Biochemist: The target is Terribacillus stage III sporulation protein AH, or possibly one domain of it: MFEIIETDILAEAYESLMERLCDVCDTFTFAVLPKKMMGQKQTLHTLLESLEPYLKKIEYTNGTRANLFQAHISVPNYYYHFNKESLRLIVDAADSLFYWQQPLLPEDISFLRKDKEYFTMNAHEGYAMLFAEDRYVLELGGTKWSRTN

The starting antibody Fv, numbered sequentially along each chain, is: VH: DVQLQESGPSLVKPSQTLSLTCSVTGDSITSRIWSWIRKFPGNRLEYMGYVGGSGSTYYNPSLKSRISITRDTSKNQYYLDLNSVTTEDTATYYCANYRDSYWGQGTLVTVSA VL: DIVLTQSPATLSVTPGNSVSLSCRASQSVNDRLHWYQQKSHESPRLLIKYANELESGIPSRFSGSGSGTDFTLSINSVETEDFGMYFCQQRYNNNFTFGGGTKLEIK

Predicted complex (target, then binder):
């Protein structure tokens, strides 16, 4: 069961969403596509440097993910400790939820609780999904979510 | 480096529409939320509103019936339209990003008959 | 609307001395309180975000404190370049308002 939104979450609502996700999630993750595919600006590299103290692991996936244009490309997925310090960094990095895409930012920031997906998105396609029963996250910034049963 | 520059008329007559342009260089306007702020005589600041990458807007409720903030991604510009102005709309108008890390220099608009 | 009341309206200080500027909110804004400086003929400049976080490039003599309704901007050892207007702003719950400002001037 999950909740879905198809509109961006901006500004104060984005900041509040990130804070509430930090209350329940212990990890965030994003992918970094090769520069040749989607570009990579200095802002992306600067963010990776500032996040390095919080790095948990890097896992490589096959190029079959939704945001990849070519099969058989090994894509690094960065996993970070999600805490008060790293929260500040991701709040400051983006003005909205769907800004999490290259070239300025990594692809599709997502949030986990105990190694399970809690909140995911596809910024290019303009949707996000919440895999939780509590409504604490859903009422941030006056944003309404649709339920899928 | 990101730079913002306001442009538009310095004098507008009452009842007309005040139209301003903010030109952005060094970044795509689709990558941030962009704001209009004004400063009245007597040093009072008012947050007017913003426009985001998806076209979503926020308008100060005191201006909601009169304000429009739009953008043109091909020109890398965003705009302020304030309808039905009065002398009370005389102010210095600033464009800025939502995080207020980049500001235009400001443009004084006088509303006078 | 959340009203921000800044005091004093004007503060005269000799360079080298320290000052504190007050901002009081009509209701809690948690840590969503930001401080700006505006010198004559310049655009506003962000000094402090989220009540106590120093913006990049701002001298360490500036600091912020408080939460909820009562907030303070402190300037240790005021320099001649610090004179001008200081505003607080809140961005709580999609409500964006400024205080009336405090003028910092040479004594």
């Amino acid at each position: 069961m999950f909740e879905i939104i198809e509109t961006d979450i901006l500004a104060e609502a984005y900041e509040s969403l990130m804070e509430r996700l930090c209350d329940v999630c212990d990890t965030f993750t994003f992918a970094v596509l090769p520069k040749k595919m989607m570009g990579q600006k200095q802002t992306l590299h600067t963010l990776l440097e500032s996040l390095e103290p919080y790095l948990k692991k890097i896992e490589y996936t096959n190029g079959t993910r939704a945001n990849l244009f070519q099969a058989h490309i090994s894509v690094p997925n960065y996993y970070y400790h999600f805490n008060k310090e790293s929260l500040r960094l991701i709040v400051d990095a983006a003005d909205s939820l769907f800004y999490w895409q290259q070239p300025l930012l990594p692809e599709d920031i997502s949030f986990l609780r105990k190694d399970k997906e809690y909140f995911t998105m596809n910024a290019h396609e303009g949707y996000a999904m919440l895999f939780a029963e509590d409504r604490y996250v859903l009422e941030l910034g006056g944003t309404k979510w649709s339920r899928t049963n | 480096d990101v730079q913002l520059q306001e442009s538009g008329p310095s004098l507008v007559k009452p009842s007309q529409t005040l139209s301003l342009t903010c030109s952005v260089t060094g970044d795509s306007i689709t990558s941030r939320i962009w704001s209009w702020i004004r400063k009245f005589p007597g040093n009072r600041l008012e947050y007017m509103g913003y426009v985001g990458g998806s076209g979503s807007t926020y308008y100060n409720p005191s201006l909601k019936s009169r304000i429009s903030i739009t953008r043109d991604t091909s020109k890398n510009q965003y705009y302020l339209d304030l309808n039905s102005v009065t002398t009370e709309d005389t102010a210095t108008y600033y464009c800025a990003n939502y995080r207020d890390s980049y500001w235009g220099q400001g443009t004084l608009v006088t509303v006078s008959a | 609307d959340i009203v921000l009341t800044q005091s004093p309206a004007t503060l005269s200080v000799t360079p080298g001395n320290s000052v504190s500027l007050s901002c009081r909110a009509s209701q809690s804004v948690n840590d969503r309180l930001h401080w700006y400086q505006q010198k004559s003929h310049e655009s506003p400049r962000l000094l402090i975000k989220y009540a106590n976080e120093l913006e990049s490039g701002i001298p360490s003599r500036f600091s912020g404190s408080g939460s909820g309704t009562d907030f303070t901007l402190s300037i240790n050892s005021v320099e001649t370049e610090d004179f001008g207007m200081y505003f607080c702003q809140q961005r709580y719950n999609n409500n964006f308002t400024f205080g009336g400002g405090t003028k910092l001037e040479i004594k």

How does it sit?

Structural biologist: VH rests against the target's loop residues Leu10, Ala11 and Asp95, while VL forms salt bridges with its helices at Glu15, Glu19, Arg88 and Asp92. No binder here has been made or assayed; structures and outcomes alike are predictions.

Biochemist: The first step puts valine in place of VH Ile33, lysine for VH Arg99 and aspartate for VL Asn93. On the target, Ile33 contacts Leu10, Ala11 and Asp95, Arg99 pairs with Glu15 and Asp95, and Asn93 grazes Glu12. Is binding better, or not?

Structural biologist: Not better; predicted binding is about unchanged, so the start remains the working design. Valine loses Ala11 but hydrogen-bonds to Tyr99 through the backbone. Lysine keeps Asp95 and loses Glu15, and aspartate makes no lasting contact. Gains and losses may cancel.

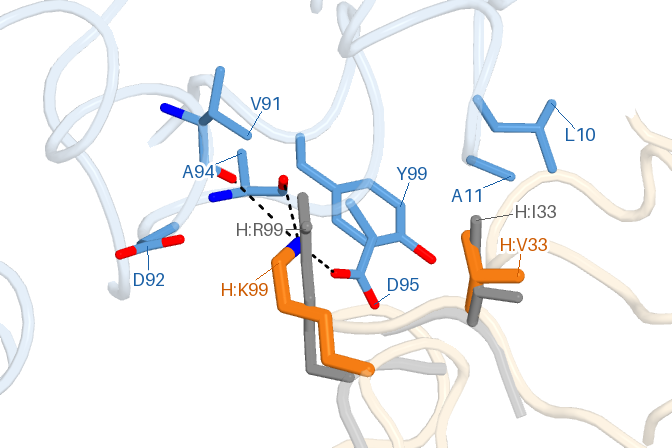
VH Lys99 and Val33 (orange, old side chains gray) near target Leu10, Ala11 and Asp95 (blue). Each close-up shows one of several predicted models, with close polar atoms joined by dashes; the text follows the consensus of the predictions, so the two can differ.

Biochemist: What's the verdict on glycine for VH Ser56, asparagine for VL Lys49 and histidine for VL Arg91? The originals meet target Leu10, Asp92 and, faintly, Glu12, respectively.

Structural biologist: Unfavourable, with far weaker predicted binding. No reliable pose emerges. Removing two positive charges facing acidic residues may be responsible.

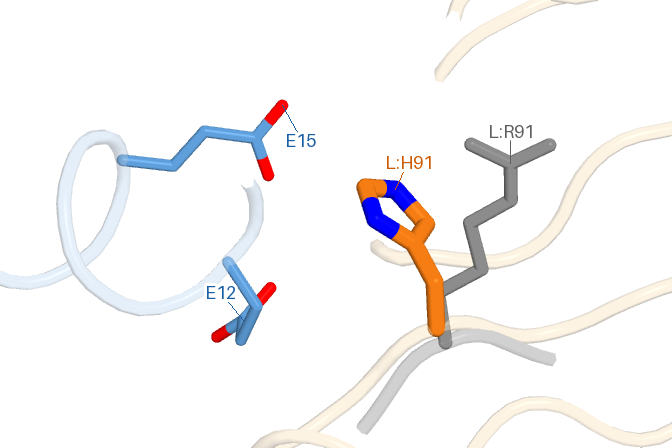
Histidine replacing VL Arg91, with target Glu12 and Glu15.

Biochemist: Take threonine for VH Ser31, asparagine for VH Gly52 and methionine for VL Tyr50. Ser31 touches target Leu104, Gly52 skims Leu10 and Tyr99, and Tyr50 hydrogen-bonds to Glu15. Are these beneficial?

Structural biologist: No, they are predicted to be highly detrimental. The binder's placement becomes uncertain. Methionine cannot reproduce the hydroxyl's bond, though any of the three could be to blame.

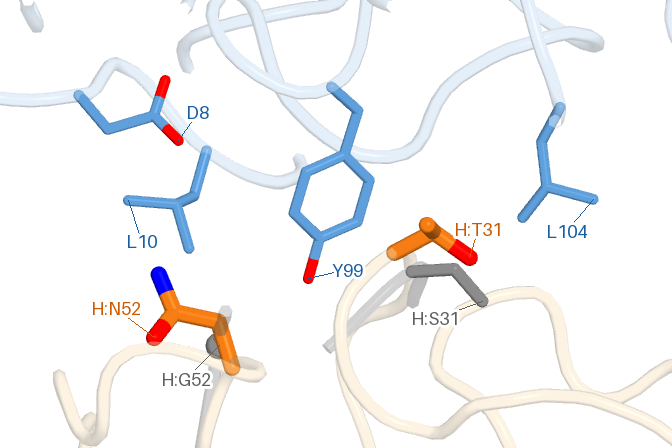
VH Thr31 and Asn52, overlaid on the earlier pose, near target Leu10, Tyr99 and Leu104.

Biochemist: Is binding better with leucine for VH Tyr50, which lies against target Ala11, tyrosine for VH Ser56 and phenylalanine for VL Tyr50?

Structural biologist: It's predicted to be much worse, without a dependable pose. Losing VH's ring or VL's hydroxyl could contribute.

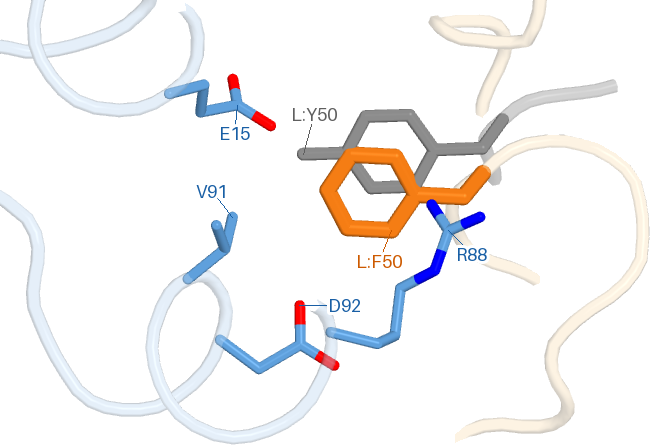
Phenylalanine replacing VL Tyr50, with target Glu15 and Arg88.

Biochemist: And the verdict on isoleucine for VH Ser56, beside target Leu10, with asparagines for VL Lys49 and Tyr50, the partners of Asp92 and Glu15?

Structural biologist: Strongly unfavourable in the prediction, with no settled position. Asparagine is neutral and may be too short to reach either carboxylate.

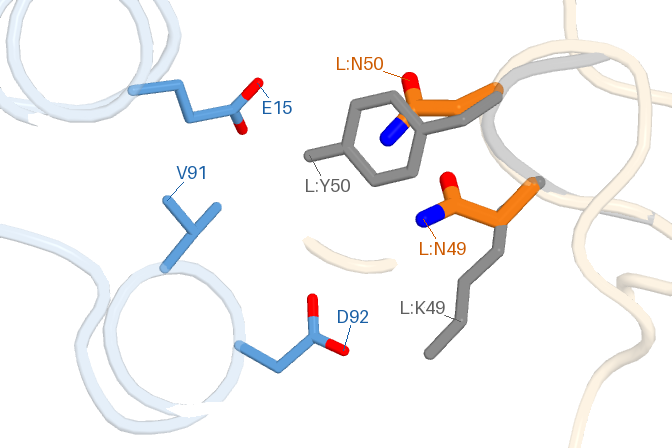
VL Asn49 and Asn50, overlaid on the earlier pose, near target Glu15 and Asp92.

Biochemist: Can alanine for VH Asp27, which brushes target Leu104, glutamate for VH Ile33 and asparagine for VH Gly52 be regarded as beneficial?

Structural biologist: No, computed binding falls sharply, and the arrangement is unresolved. Glutamate would put a negative charge beside target Asp95, plausibly spoiling a hydrophobic contact too.

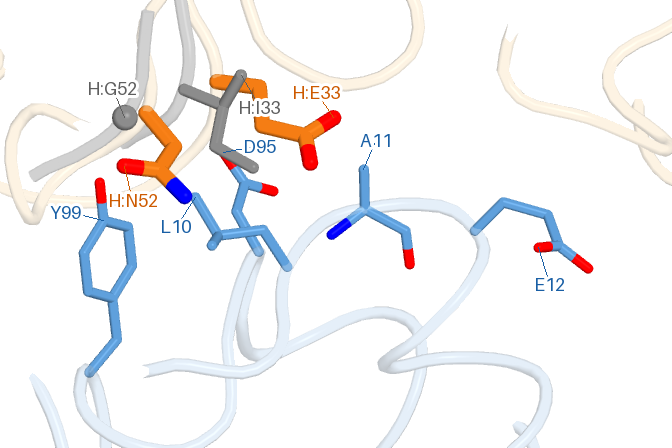
VH Glu33 and Asn52, overlaid on the earlier pose, near target Leu10 and Asp95.

Biochemist: Now serine for VH Arg32, whose backbone bonds to target Tyr99, tyrosine for VH Ser56 and glycine for VL Asn93. Better, or not?

Structural biologist: Far worse, as modelled. Without a trustworthy pose, contacts can't explain it, though tyrosine might crowd target Leu10.

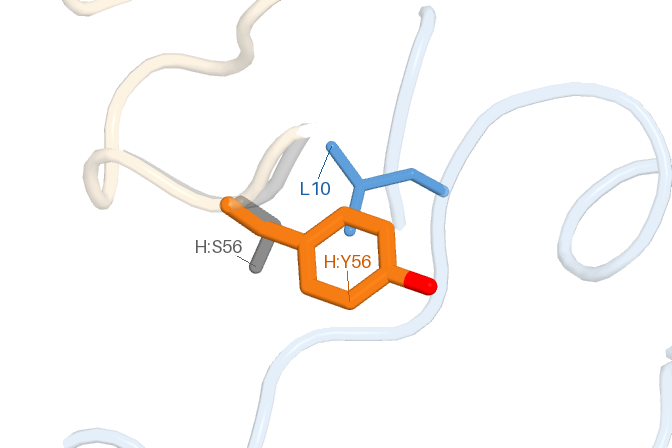
VH Tyr56, overlaid on the earlier pose, beside target Leu10.

Biochemist: What's the verdict on valine for VH Ile33, phenylalanine for VL Arg91 and histidine for VL Arg32, which pairs with target Glu15 and Glu19?

Structural biologist: Unfavourable, with much weaker expected binding and no clear placement. Valine is tolerated in the first step, so suspicion falls on the lost arginines.

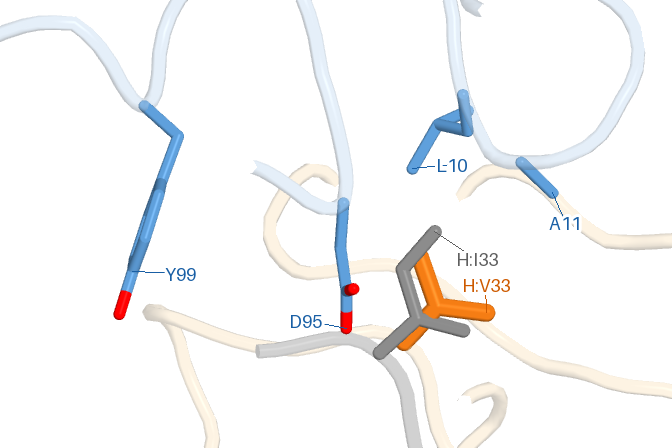
Valine replacing VH Ile33, with target Leu10, Ala11 and Asp95.

Biochemist: Are alanine for VH Gly52, leucine for VL Tyr50 and valine for VL Arg91 beneficial?

Structural biologist: No, the prediction is severely worse, and the pose is undetermined. Both VL replacements put hydrocarbon near target glutamates, which probably suits them poorly.

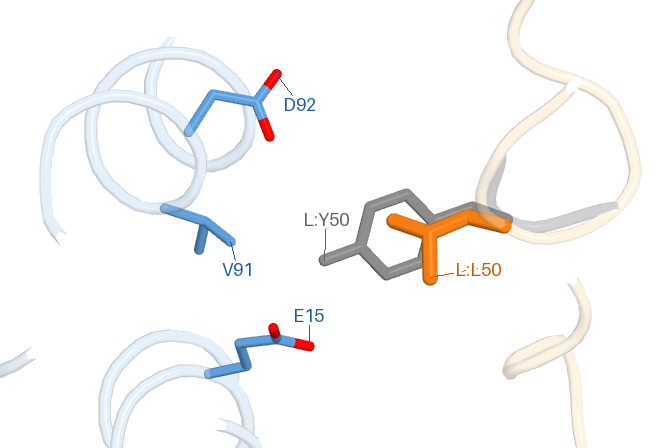
VL Leu50, overlaid on the earlier pose, near target Glu15 and Asp92.

Biochemist: Next come serine for VH Gly52, lysine for VL Arg32 and tryptophan for VL Glu53. That glutamate pairs with target Arg88 but lies near Asp92. Is binding better?

Structural biologist: Better, yes, by prediction, and this becomes the working design. Serine rests against target Leu10, lysine keeps Glu19 but loses Glu15, and tryptophan lies on Glu85 and Arg88. VL Tyr50 trades its Glu15 bond for contact with Arg88. Broad packing and less repulsion from Asp92 may outweigh the lost bonds, but no replacement is isolated.

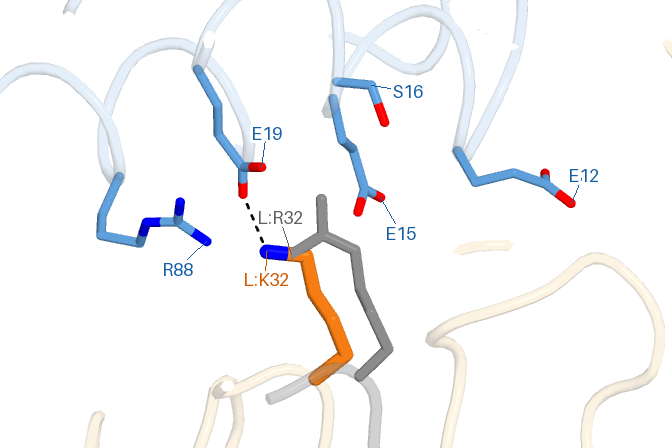
Lysine replacing VL Arg32, with target Glu15, Glu19 and Arg88.

Biochemist: Your verdict on threonine for VH Ile33 and leucine for VH Tyr50, both at target Ala11, plus arginine for VL Tyr50, now against Arg88?

Structural biologist: Unfavourable: predicted binding drops steeply, with no credible pose. Thinner packing on the loop or repulsion between arginines could explain it.

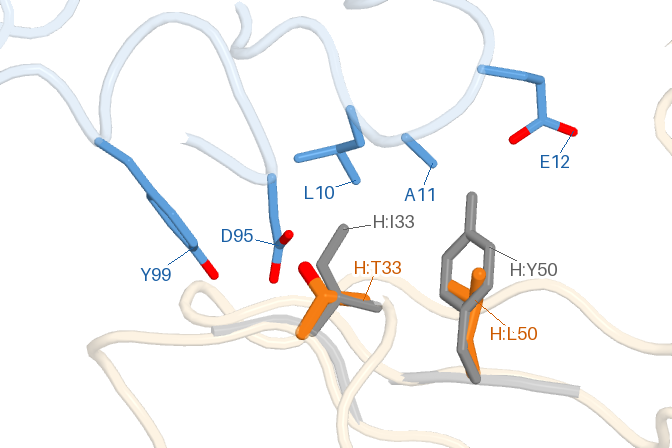
VH Thr33 and Leu50, overlaid on the earlier pose, near target Leu10 and Ala11.

Biochemist: Is there benefit in serine for VH Arg99, the partner of target Glu15 and Asp95, phenylalanine for VL Tyr50 and aspartate for VL Asn94, which skims Glu12?

Structural biologist: No, they are computed to be very detrimental, leaving the placement unclear. Serine cannot form salt bridges, and aspartate may repel Glu12.

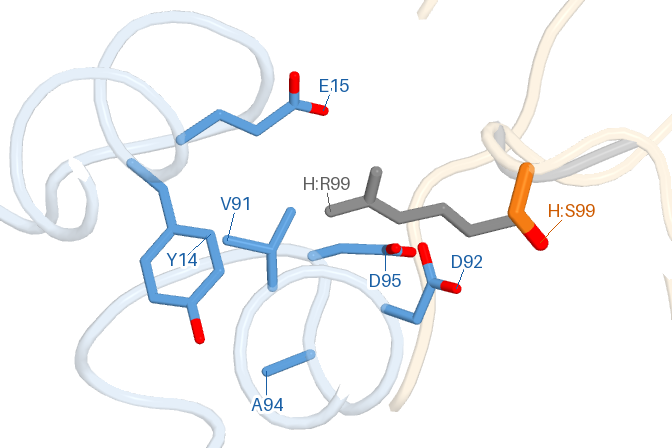
VH Ser99, overlaid on the earlier pose, near target Glu15 and Asp95.

Biochemist: Consider three VH replacements: asparagine for Ser31, valine for Ser56 and lysine for Arg99. Ser31 now only grazes target Tyr99 and Leu104, and Ser56 only grazes Leu10. Better, or not?

Structural biologist: Predicted binding is better, and all three join the working design. Asparagine and valine turn those glancing contacts into packing. Lysine keeps target Asp95 and the bonds to the Val91 and Ala94 backbone, while VL Lys32 picks up Glu15. Since Lys99 also appears in a neutral step, the fuller packing may matter more.

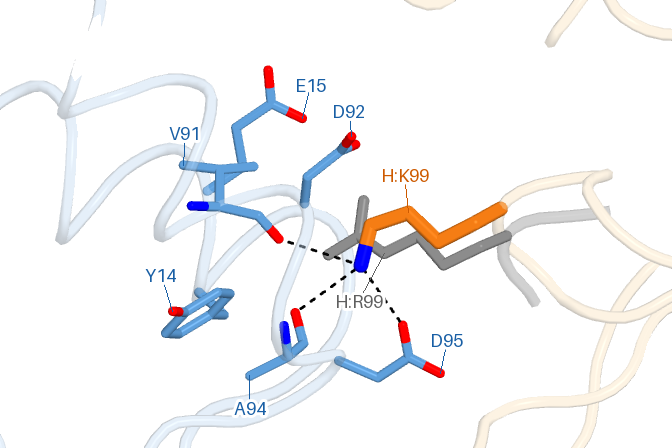
Lysine replacing VH Arg99, with target Val91, Ala94 and Asp95.

Biochemist: What's the verdict on phenylalanine for VH Tyr50, tyrosine for VL Trp53 and alanine for VL Phe96? On the target, Tyr50 covers Leu10 and Ala11, Trp53 spans Glu85, Arg88 and Leu89, and Phe96 meets Glu12.

Structural biologist: Unfavourable, with weaker modelled binding. Phenylalanine keeps both contacts, but tyrosine holds only Arg88, despite hydrogen-bonding to it, and alanine loses Glu12. Reduced VL coverage is the likely cost.

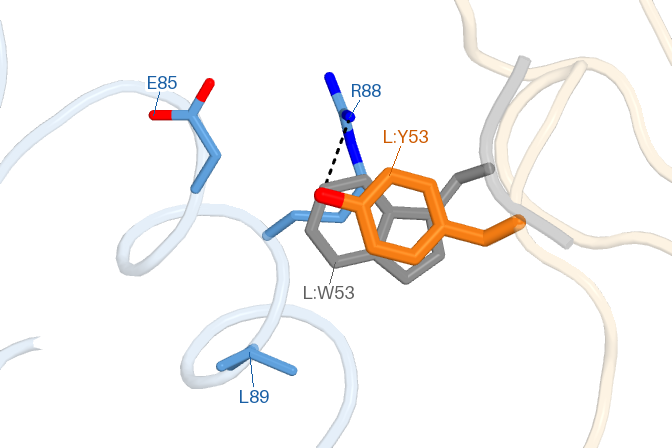
Tyrosine replacing VL Trp53, with target Glu85, Arg88 and Leu89.

Biochemist: Within VH, are leucine for Ile33, threonine for Val56 and serine for Tyr98 beneficial? All three originals rest on the target's Leu10–Ala11 stretch.

Structural biologist: No, they are predicted to be strongly detrimental. Leucine and threonine keep their partners, while serine gives up target Ala11 and hydrogen-bonds to Asp95. VH Lys99 even gains Glu15. The missing ring may matter, but contacts alone don't explain so large a fall.

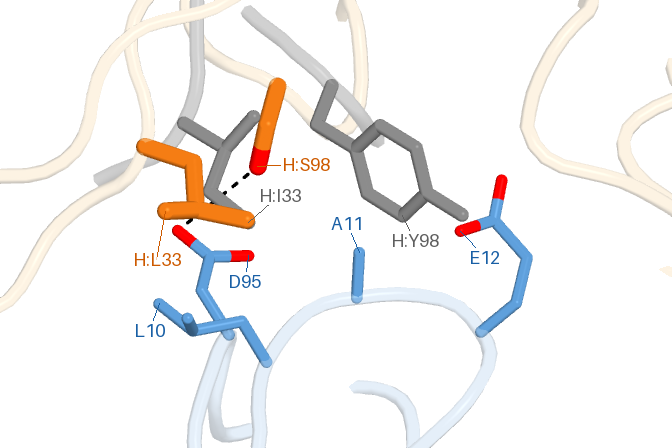
VH Leu33 and Ser98, with target Leu10, Ala11 and Asp95.

Biochemist: Which design is best overall?

Structural biologist: The one carrying VH Asn31, Ser52, Val56 and Lys99 with VL Lys32 and Trp53. It is predicted to bind far better than the start, with moderate confidence in its interface: VH: DVQLQESGPSLVKPSQTLSLTCSVTGDSITNRIWSWIRKFPGNRLEYMGYVSGSGVTYYNPSLKSRISITRDTSKNQYYLDLNSVTTEDTATYYCANYKDSYWGQGTLVTVSA VL: DIVLTQSPATLSVTPGNSVSLSCRASQSVNDKLHWYQQKSHESPRLLIKYANWLESGIPSRFSGSGSGTDFTLSINSVETEDFGMYFCQQRYNNNFTFGGGTKLEIK

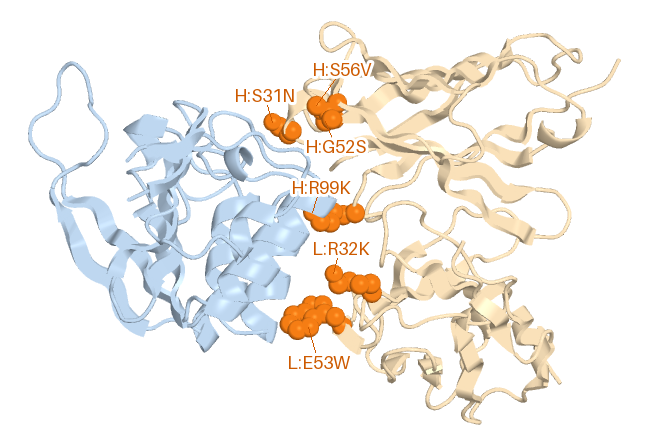
The final complex, with the target pale blue, the binder pale orange and the replaced side chains as orange spheres.

Biochemist: So what does this target want?

Structural biologist: The predictions favour hydrophobic cover on its Leu10 and Ala11, from VH Ile33, Tyr50, Val56 and Tyr98, with VH Asn31 against its Tyr99 and Leu104. They favour positive side chains facing its acids: VH 99 for Asp95, VL 32 for Glu15 and Glu19, and VL 49 for Asp92. Aromatics complete the interface, with VL Trp53 and Tyr50 around target Arg88 and VL Phe96 at Glu12.

They argue against removing those positive charges, shrinking the rings, replacing VL Tyr50 or Arg91, or placing a carboxylate beside target Asp95. Because the replacements always come in groups, each preference remains an inference.